# Editing a nanobody against a PH domain-containing protein

The surface covered by this nanobody lay on a PH domain-containing protein from Euteleostomi. It combined strands bearing aromatic, aliphatic and acidic side chains, loops rich in lysine and arginine, and a short helical stretch.

Target sequence: MISQDESKSRPMMELRERLQPEVAELIRQQRLSRLCEGTCFRKSAARRRQDKFWYCRLSPNHKVLHYGDVEEFSQGQIPHDSLQEKLTVADIKALITGKDCPHMKEKGALRQNKDMLDLAFSILYESDEYLNFIAPDKHEYCIWTDGLNALLGKEMTSELTKSDMDTLVTMEIKLRLLDLENIQIPEAPPPIPKEPSNYDFVYDYTHCNLNC

Starting nanobody: QVQLVESGGGSVQAGGSLRLSCAASGNTDSIRAMGWFRQGPGKEREGVASINLKSGRIYYTDSVKGRFTISQDNAKNTIYLQMNSLKPEDTAMYFCAGGKIPEVGRFDPEDADYWGRGTQVTVSS

In silico complex, binder last:
């Protein structure tokens, strides 16, 4: 239906640039919503003996991070009163990632497992204190670093955001081109060659399946 | 080299008081938090109280809240544990530990880089 050459033409590239701020705001809101659900993190320690866990979530008004110890891994549904620690978002000075994180600079923290560097981030806040994180996987790393950058008024630069941006902008362009080709809305004729996938413009990047 | 030396242990009757001290010596720049742990006969070592040496933020385990008070003297690189209203259940070897600031308020054994040798506290009924 729509060729890749048309999608890369000068007018299409200008449309892509105009759509990016709108799509970026949708992604930003999704990231903040995911932070409000919270994530179970492992405690970082110089010597790992036994997995210990803590949970962190953003308040619905986006002003406070709530966190605390949990006895075992949890996939959400943490009682509110079990998260007794707070960090005011306004007190956050910086997001630190990778080798610059204090917990990555300690002896023994990198016991031949370089994957921890790709999952490590820290929050620097007032009084030069740090809250240190190791994400459970790359997806949660991207969610949290994007969400923290969003709270700090900075661009979201994760690989997940780049993928979401490309997917959502491309889908919107295809829908606009389809609307131009189909001025009248008849019942669709059967000559469409292959049944594609579902077609979803909501902030659900797992359902971008318009293939022809 | 960092050394942690506990003192102030001993025997006391139930309801009595003791004050533990832990002095840190050597290159203490890497110590950002300190705390007290205890280990009773046949039990695992458990956290009792901890303090963030810069902010002064304090944590207590529930069984000692209201009875024990942790404090610090930064000029002497020393922390204290004032133990009041002692119970026989408080009988344990008490250890001082020092290390990094934990991700949450509780200072766990995994946060400790340095340990003292311990001081015995015995509470008789």
């Amino acid at each position: 239906m729509i060729s890749q050459d048309e999608s890369k033409s000068r007018p299409m590239m200008e449309l892509r640039e105009r759509l990016q701020p709108e799509v970026a705001e949708l992604i930003r809101q999704q990231r903040l919503s995911r932070l409000c659900e919270g994530t179970c993190f492992r405690k970082s320690a110089a010597r790992r003996r036994q997995d210990k866990f803590w949970y962190c979530r953003l308040s619905p008004n986006h002003k406070v991070l709530h966190y605390g110890d949990v006895e075992e891994f949890s996939q959400g549904q943490i009682p509110h009163d079990s998260l007794q620690e707070k960090l005011t978002v306004a007190d956050i000075k910086a997001l630190i990632t990778g080798k610059d994180c204090p917990h990555m600079k300690e002896k023994g923290a990198l016991r031949q497992n370089k994957d921890m560097l790709d999952l490590a981030f820290s929050i620097l806040y007032e009084s030069d204190e740090y809250l240190n994180f190791i994400a459970p996987d790359k997806h949660e790393y991207c969610i949290w670093t994007d969400g923290l950058n969003a709270l700090l008024g900075k661009e979201m630069t994760s690989e997940l955001t780049k993928s979401d941006m490309d997917t959502l902008v491309t889908m919107e362009i295809k829908l606009r081109l389809l609307d131009l080709e189909n001025i009248q809305i008849p019942e669709a004729p059967p000559p469409i060659p292959k049944e594609p996938s579902n077609y979803d413009f909501v902030y659900d990047y797992t359902h971008c399946n318009l293939n022809c | 080299q960092v050394q942690l030396v506990e003192s102030g242990g001993g025997s006391v009757q139930a309801g009595g008081s003791l004050r533990l001290s832990c002095a840190a010596s050597g290159n203490t720049d890497s110590i950002r938090a300190m705390g007290w742990f205890r280990q009773g006969p046949g039990k695992e070592r458990e956290g009792v109280a901890s303090i963030n040496l810069k902010s002064g933020r304090i944590y207590y385990t529930d069984s000692v809240k209201g009875r024990f008070t942790i404090s610090q003297d930064n000029a002497k690189n020393t922390i204290y544990l004032q133990m009041n209203s002692l119970k026989p259940e408080d009988t344990a070897m008490y250890f001082c530990a020092g290390g990094k600031i934990p991700e949450v308020g509780r200072f766990d054994p995994e946060d400790a880089d340095y340990w003292g040798r311990g001081t015995q506290v015995t509470v008789s009924s």

All structures, and all verdicts on whether an edit helped, harmed or preserved binding, were computed rather than measured. Residues are numbered sequentially along each chain, not by an antibody convention.

At the start, the binder relied mostly on CDR3. Its V104 rested against target W54 and Y67, its R106 paired with target D69, and its D108 and E110 formed salt bridges with target lysines. Each variant was built from and compared with the best design so far, called the parent sequence.

## R57->H

Due to R57->H in CDR2, the predicted interaction was reinforced. Arginine had only grazed target Y125 and E129, whereas histidine lay against target E85 and hydrogen-bonded to it. The pose also shifted, adding backbone hydrogen bonds from binder V104 and R106 to target K43 and D69, respectively, so the benefit may have extended beyond the histidine itself. The edit was kept.

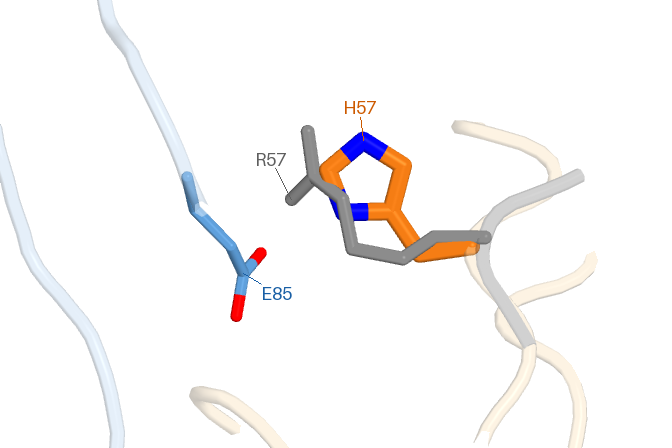
R57->H beside target E85, with the old binder laid onto the new pose, the old side chain gray, the new one orange and target residues blue. These views use one predicted model apiece and draw its polar contacts as dashes; a bond that most other predictions lack is treated as absent in the text.

## D108->V

The D108->V variant, set against the parent sequence, was predicted to be a far weaker binder. This CDR3 aspartate had formed salt bridges with target R48 and K52. Valine offered no charge to that basic patch, which may explain why the binder could no longer be placed reliably.

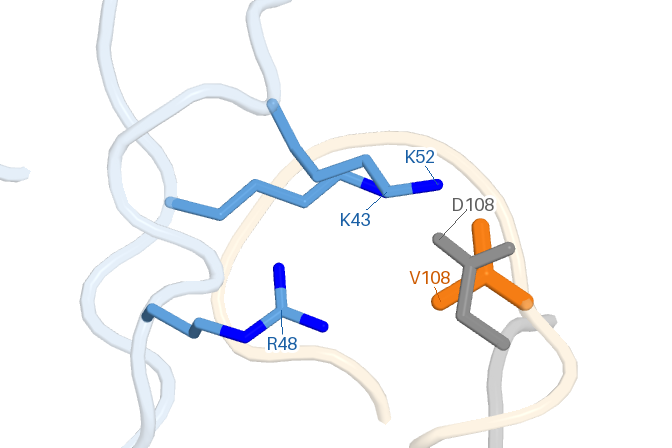
D108->V near target K43, R48 and K52.

## A112->E

When A112->E was applied in CDR3, modelled binding persisted about unchanged. The alanine backbone had hydrogen-bonded to target R47, but glutamate found no lasting partner. In a shifted pose, binder P102 gained contact with target Y130 while binder V104 lost contact with target K43 and W54. Gains and losses may have cancelled, and the edit was not kept.

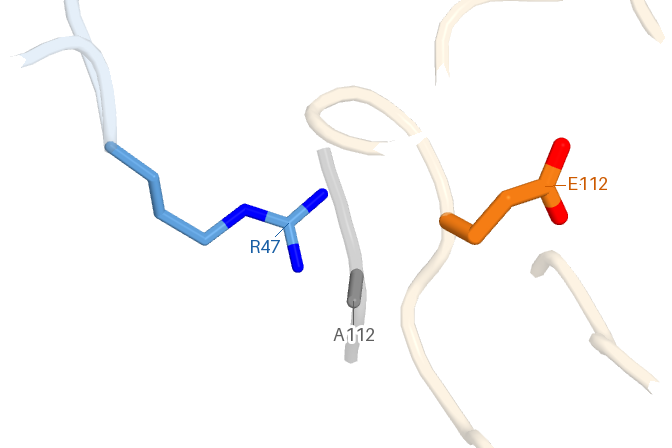
A112->E with target R47.

## E110->Q

With E110->Q in CDR3, the nanobody was predicted to associate far less readily than the parent sequence. Glutamate had rested against target R47 and R48, with a backbone hydrogen bond to R47. Glutamine is similar in shape but neutral, and it left the pose uncertain. Lost attraction to this basic loop, with nothing to compensate, was a plausible cause.

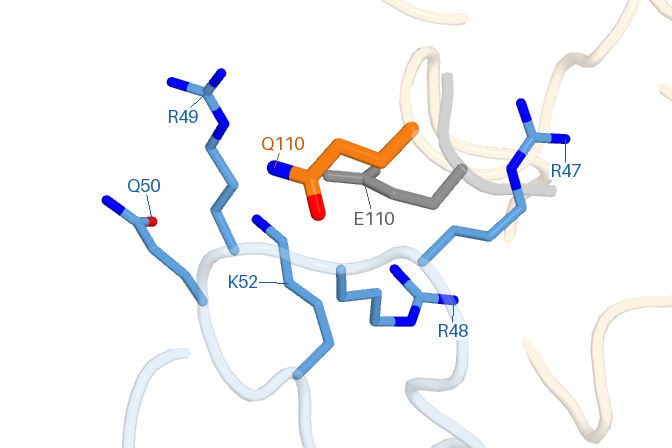
E110->Q among target R47, R48, R49, Q50 and K52.

## D108->A

If the binder underwent D108->A, its complex was expected to form less readily. Alanine removed the carboxylate that had bridged to target R48 and K52, and no dependable pose emerged. The penalty was smaller than with valine, but a loss with so small a side chain suggested that crowding was not the whole problem.

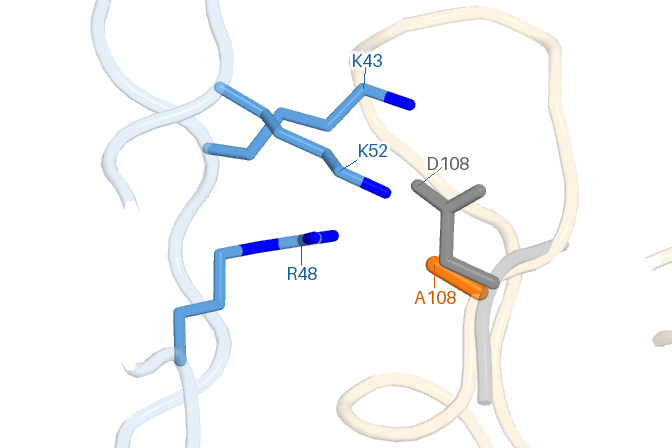
D108->A laid onto the earlier design's pose, near target K43, R48 and K52.

## V104->Y, G105->A and D108->L

Incorporating V104->Y, G105->A and D108->L into CDR3 greatly reduced predicted affinity. In the parent sequence, V104 had packed against target W54 and Y67, the G105 backbone had bonded to target E85, and D108 had paired with target R48 and K52. The variant had no settled placement. Added bulk, reduced backbone freedom and lost charge could all have contributed.

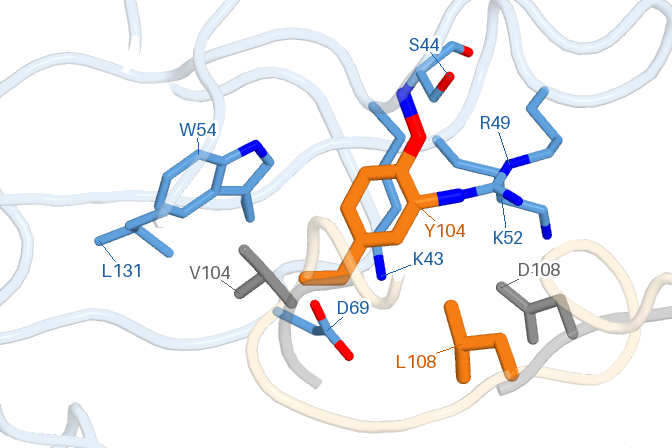
V104->Y and D108->L amid target K43, K52, W54, D69 and L131.

## H57->R, I101->L and D108->Y

Due to H57->R, I101->L and D108->Y together, the modelled interaction was severely undermined. The edits removed the CDR2 histidine that bonded to target E85, reshaped a CDR3 side chain lying on target E106, and replaced the salt-bridging aspartate with a large neutral ring. No trustworthy pose resulted. Blame could not be divided, although the loss agreed with the earlier edits of D108.

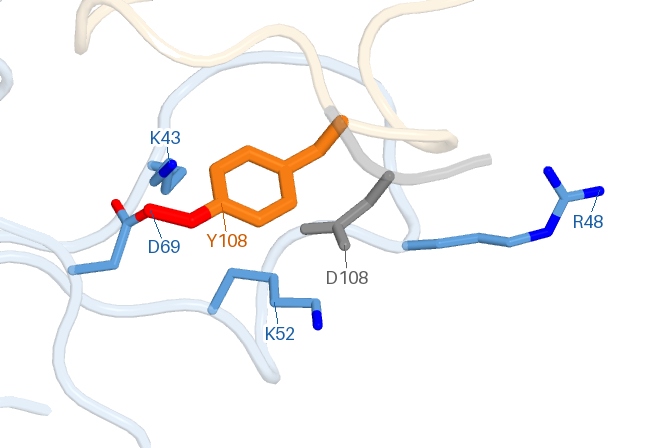
D108->Y with target K43, R48, K52 and D69.

## Y59->G, V104->A and D111->G

The variant carrying Y59->G, V104->A and D111->G was computed to be a weaker binder than the parent sequence. Y59 in CDR2 had hydrogen-bonded to target E85. In CDR3, V104 had touched target W54 and Y67, and D111 had formed a salt bridge with target R48. Each edit trimmed an interacting side chain, so any of them might have contributed to the loss of a defined pose.

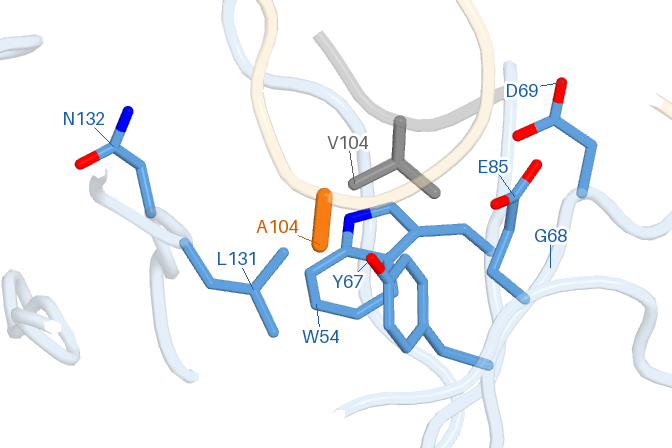
V104->A facing target W54, Y67 and L131.

## V104->T

When V104->T was applied, binding was predicted to weaken sharply. Valine had packed against the rings of target W54 and Y67 while its backbone bonded to target K43. Threonine is nearly the same size but trades a methyl for a hydroxyl, and the binder's position became unclear. The likely cost was burying a polar group against a largely nonpolar surface.

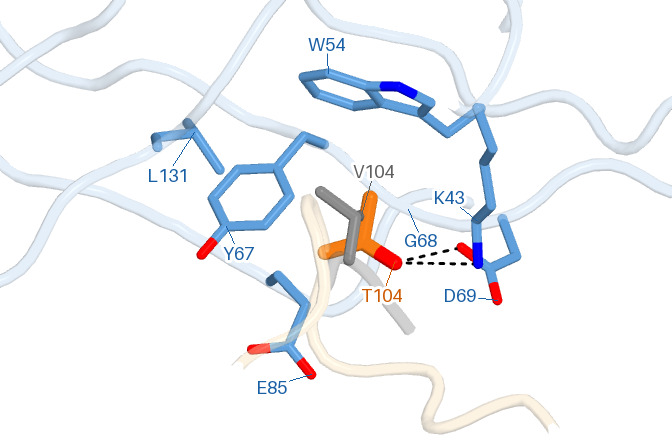
V104->T beside target K43, W54, Y67 and L131.

## V104->P

With V104->P, the nanobody was predicted to associate more readily than the parent sequence. Proline preserved the backbone hydrogen bond to target K43 and the packing against W54 and Y67, and it also reached target L131. Next door, binder E103 gained packing against target S44. The nonpolar ring probably fitted this patch more fully and may have stiffened CDR3. The edit was carried forward.

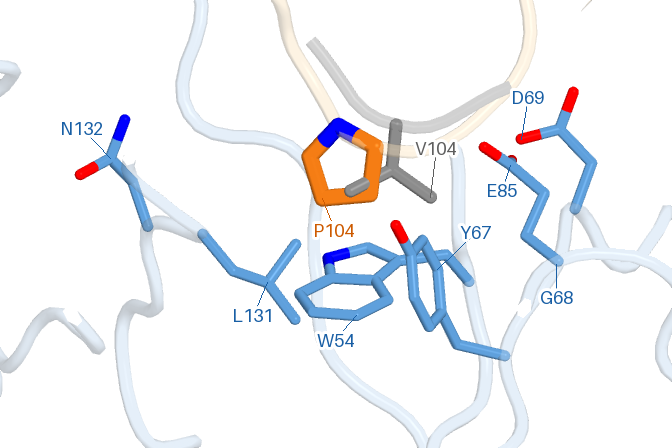
V104->P with target W54, Y67 and L131.

## R106->H

If the binder underwent R106->H in CDR3, its complex was expected to form less readily. Arginine had made a salt bridge with target D69 and backbone hydrogen bonds to target K43 and D69. Histidine still touched and hydrogen-bonded to D69, but the salt bridge and the K43 bond disappeared. A shorter, mostly neutral side chain was apparently a poorer partner for this aspartate.

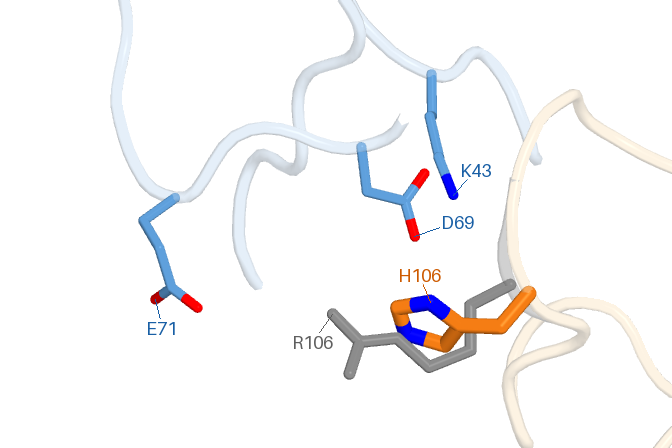
R106->H near target K43, D69 and E71.

## E103->N

Incorporating E103->N in CDR3 boosted predicted affinity. Like glutamate, asparagine lay against target K43 and S44 and hydrogen-bonded to S44, although it gave up a bond to the backbone of target A45. Meanwhile, binder E110 exchanged packing against target R47 for a salt bridge with target K52. That rearrangement may have helped, since the local contacts did not explain the gain. N103 joined the parent sequence.

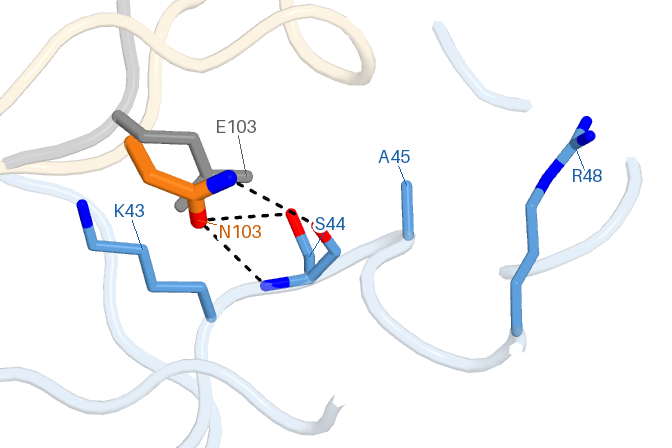
E103->N alongside target K43, S44, A45 and R48.

## N52->R

After N52->R in CDR2, the modelled interaction was essentially undisturbed. Asparagine had made no consistent contact, whereas arginine formed a salt bridge with target E85. The new ion pair may only have repaid the cost of desolvating and ordering a long side chain. The parent sequence kept its asparagine.

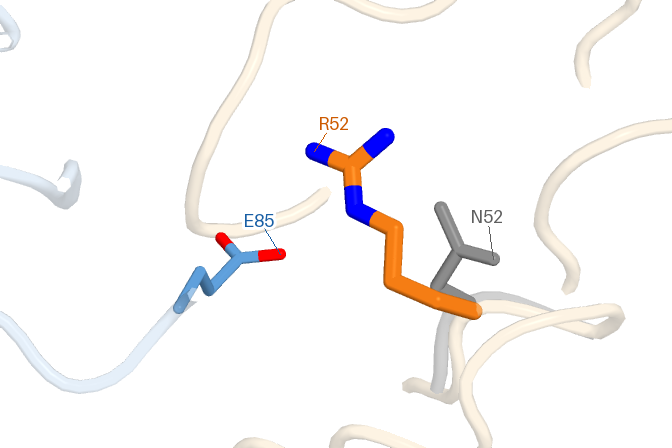
N52->R with target E85.

## D108->E

The D108->E variant, set against the parent sequence, was predicted to be a weaker binder. Aspartate had by now formed salt bridges with target K43 and K52, while glutamate merely brushed these residues and target R48. Binder E110 also lost its bridge to K52, and binder D113 approached the like-charged target E106. Charge alone seemed insufficient here, as one extra methylene could misplace the carboxylate.

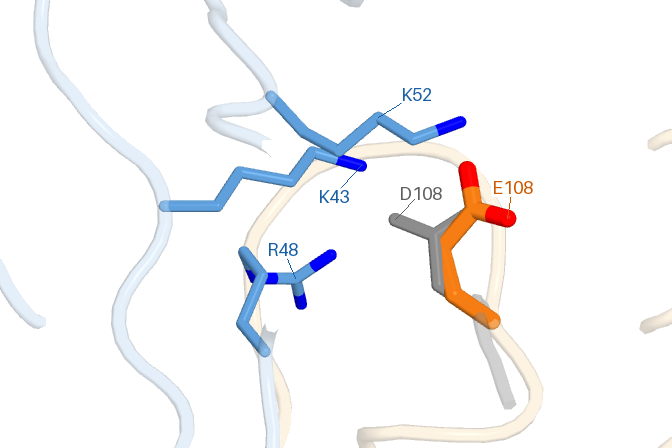
D108->E beside target K43, R48 and K52.

## K54->R, Y59->F and D108->R

When K54->R, Y59->F and D108->R were applied, binding was expected to weaken greatly. In CDR2, K54 had leaned on target E129, and Y59 had made a hydrogen bond to target E85 that phenylalanine could not supply. Arginine at 108 put positive charge where aspartate had paired with target K43 and K52. No credible pose was found, possibly because of repulsion, though no edit was tested separately.

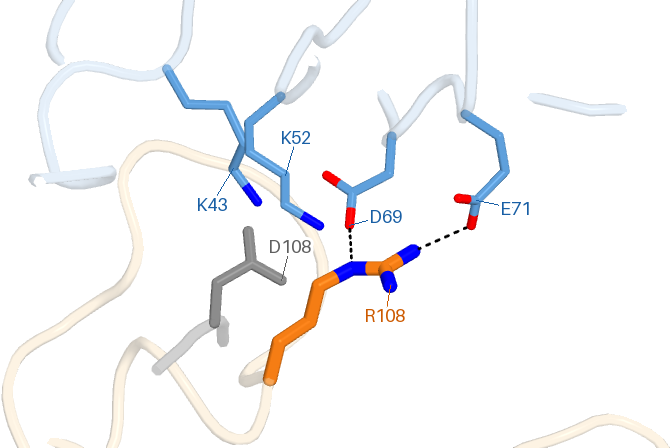
D108->R among target K43, K52, D69 and E71.

## N52->R, D108->E and E110->F

With N52->R, D108->E and E110->F, the nanobody was predicted to associate more readily than the parent sequence. Binder R52 only skimmed target E85, and E108 touched target K52 without the aspartate's salt bridges. At 110, glutamate had touched target A45 and paired with K52, whereas phenylalanine spread across target K43, A45, Q50 and K52. Binder N103 lost a hydrogen bond to target S44.

On this same parent sequence, N52->R alone had been neutral and D108->E alone harmful, which pointed to F110, by itself or in concert with them. Lysines have long hydrocarbon stems, so an aromatic ring can pack well even on a basic loop. All three edits were kept.

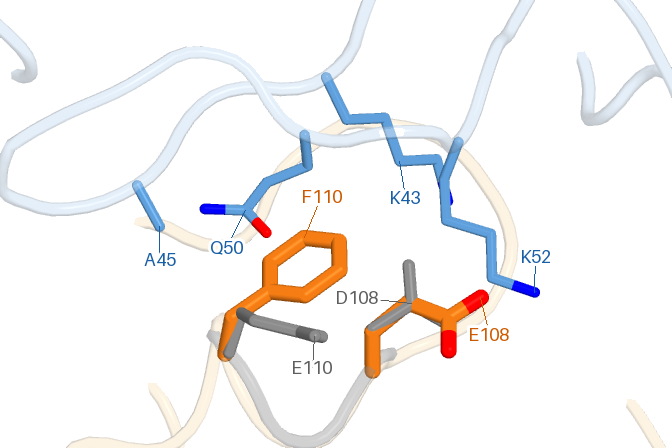
E110->F and D108->E with target K43, A45, Q50 and K52.

## R32->Y

If the binder underwent R32->Y in CDR1, its complex was expected to form far less readily. Arginine had formed a salt bridge with target E129, and tyrosine held no stable contact. The pose moved, and although binder I101 gained target A46, H57 and Y59 lost their packing against target E85 and R106 lost its backbone bond to target K43. The salt bridge may therefore have helped orient the whole nanobody.

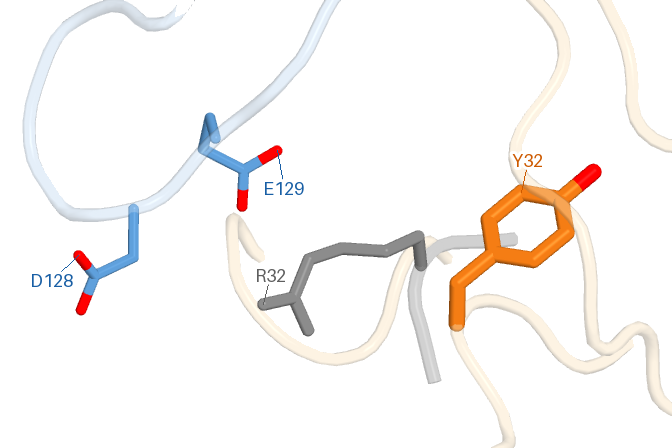
R32->Y near target D128 and E129.

## P104->S

Incorporating P104->S steeply reduced predicted affinity. Proline had nestled against target W54, Y67 and L131, and with serine the binder could not be positioned with confidence. As with threonine, a small polar side chain appeared ill suited to this hydrophobic patch, and proline stayed.

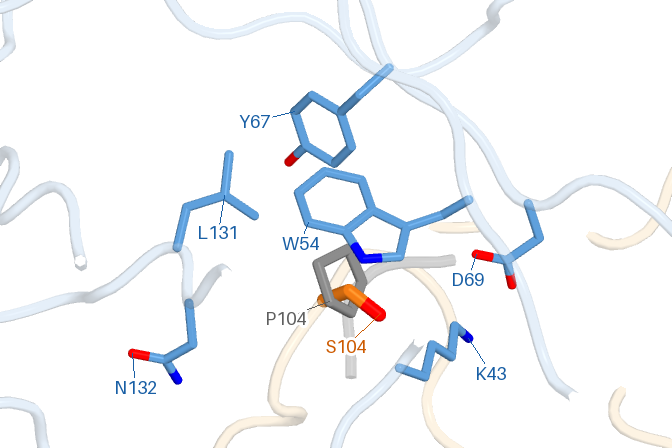
P104->S facing target K43, W54, Y67 and L131.

## The resulting design

The best design overall carried N52->R, R57->H, E103->N, V104->P, D108->E and E110->F. It was predicted to bind far better than the starting nanobody, and its interface was modelled with confidence.

Final sequence: QVQLVESGGGSVQAGGSLRLSCAASGNTDSIRAMGWFRQGPGKEREGVASIRLKSGHIYYTDSVKGRFTISQDNAKNTIYLQMNSLKPEDTAMYFCAGGKIPNPGRFEPFDADYWGRGTQVTVSS

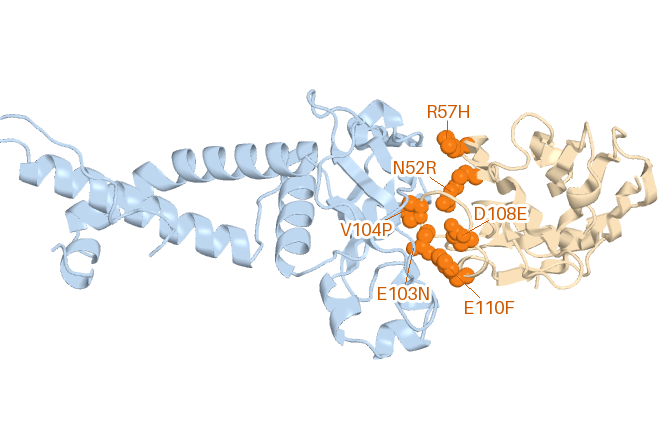
The whole final complex, with the target pale blue, the binder pale orange and side chains that differ from the start as orange spheres.

## What this target wanted from a binder

The predictions favored an interface centered on CDR3. Binder position 104 called for a compact nonpolar side chain against target W54, Y67 and L131, with proline the best of those tried. Beside it, asparagine was preferred at 103, against target K43 and S44, and arginine at 106, paired with target D69. Support came from binder R32 opposite target E129, and from H57 and Y59 around target E85.

The target's basic loop accepted two arrangements: salt bridges from binder D108 and E110, or, more favorably, aromatic packing by F110 in a design that also carried E108 and R52. Every retained design had an acid at 108.

The predictions argued against small polar residues at 104, neutral or positive residues at 108, glutamine at 110, and giving up the salt bridges of R32 or R106. They also disfavored lengthening D108 to glutamate on its own, an edit that was tolerated only in combination.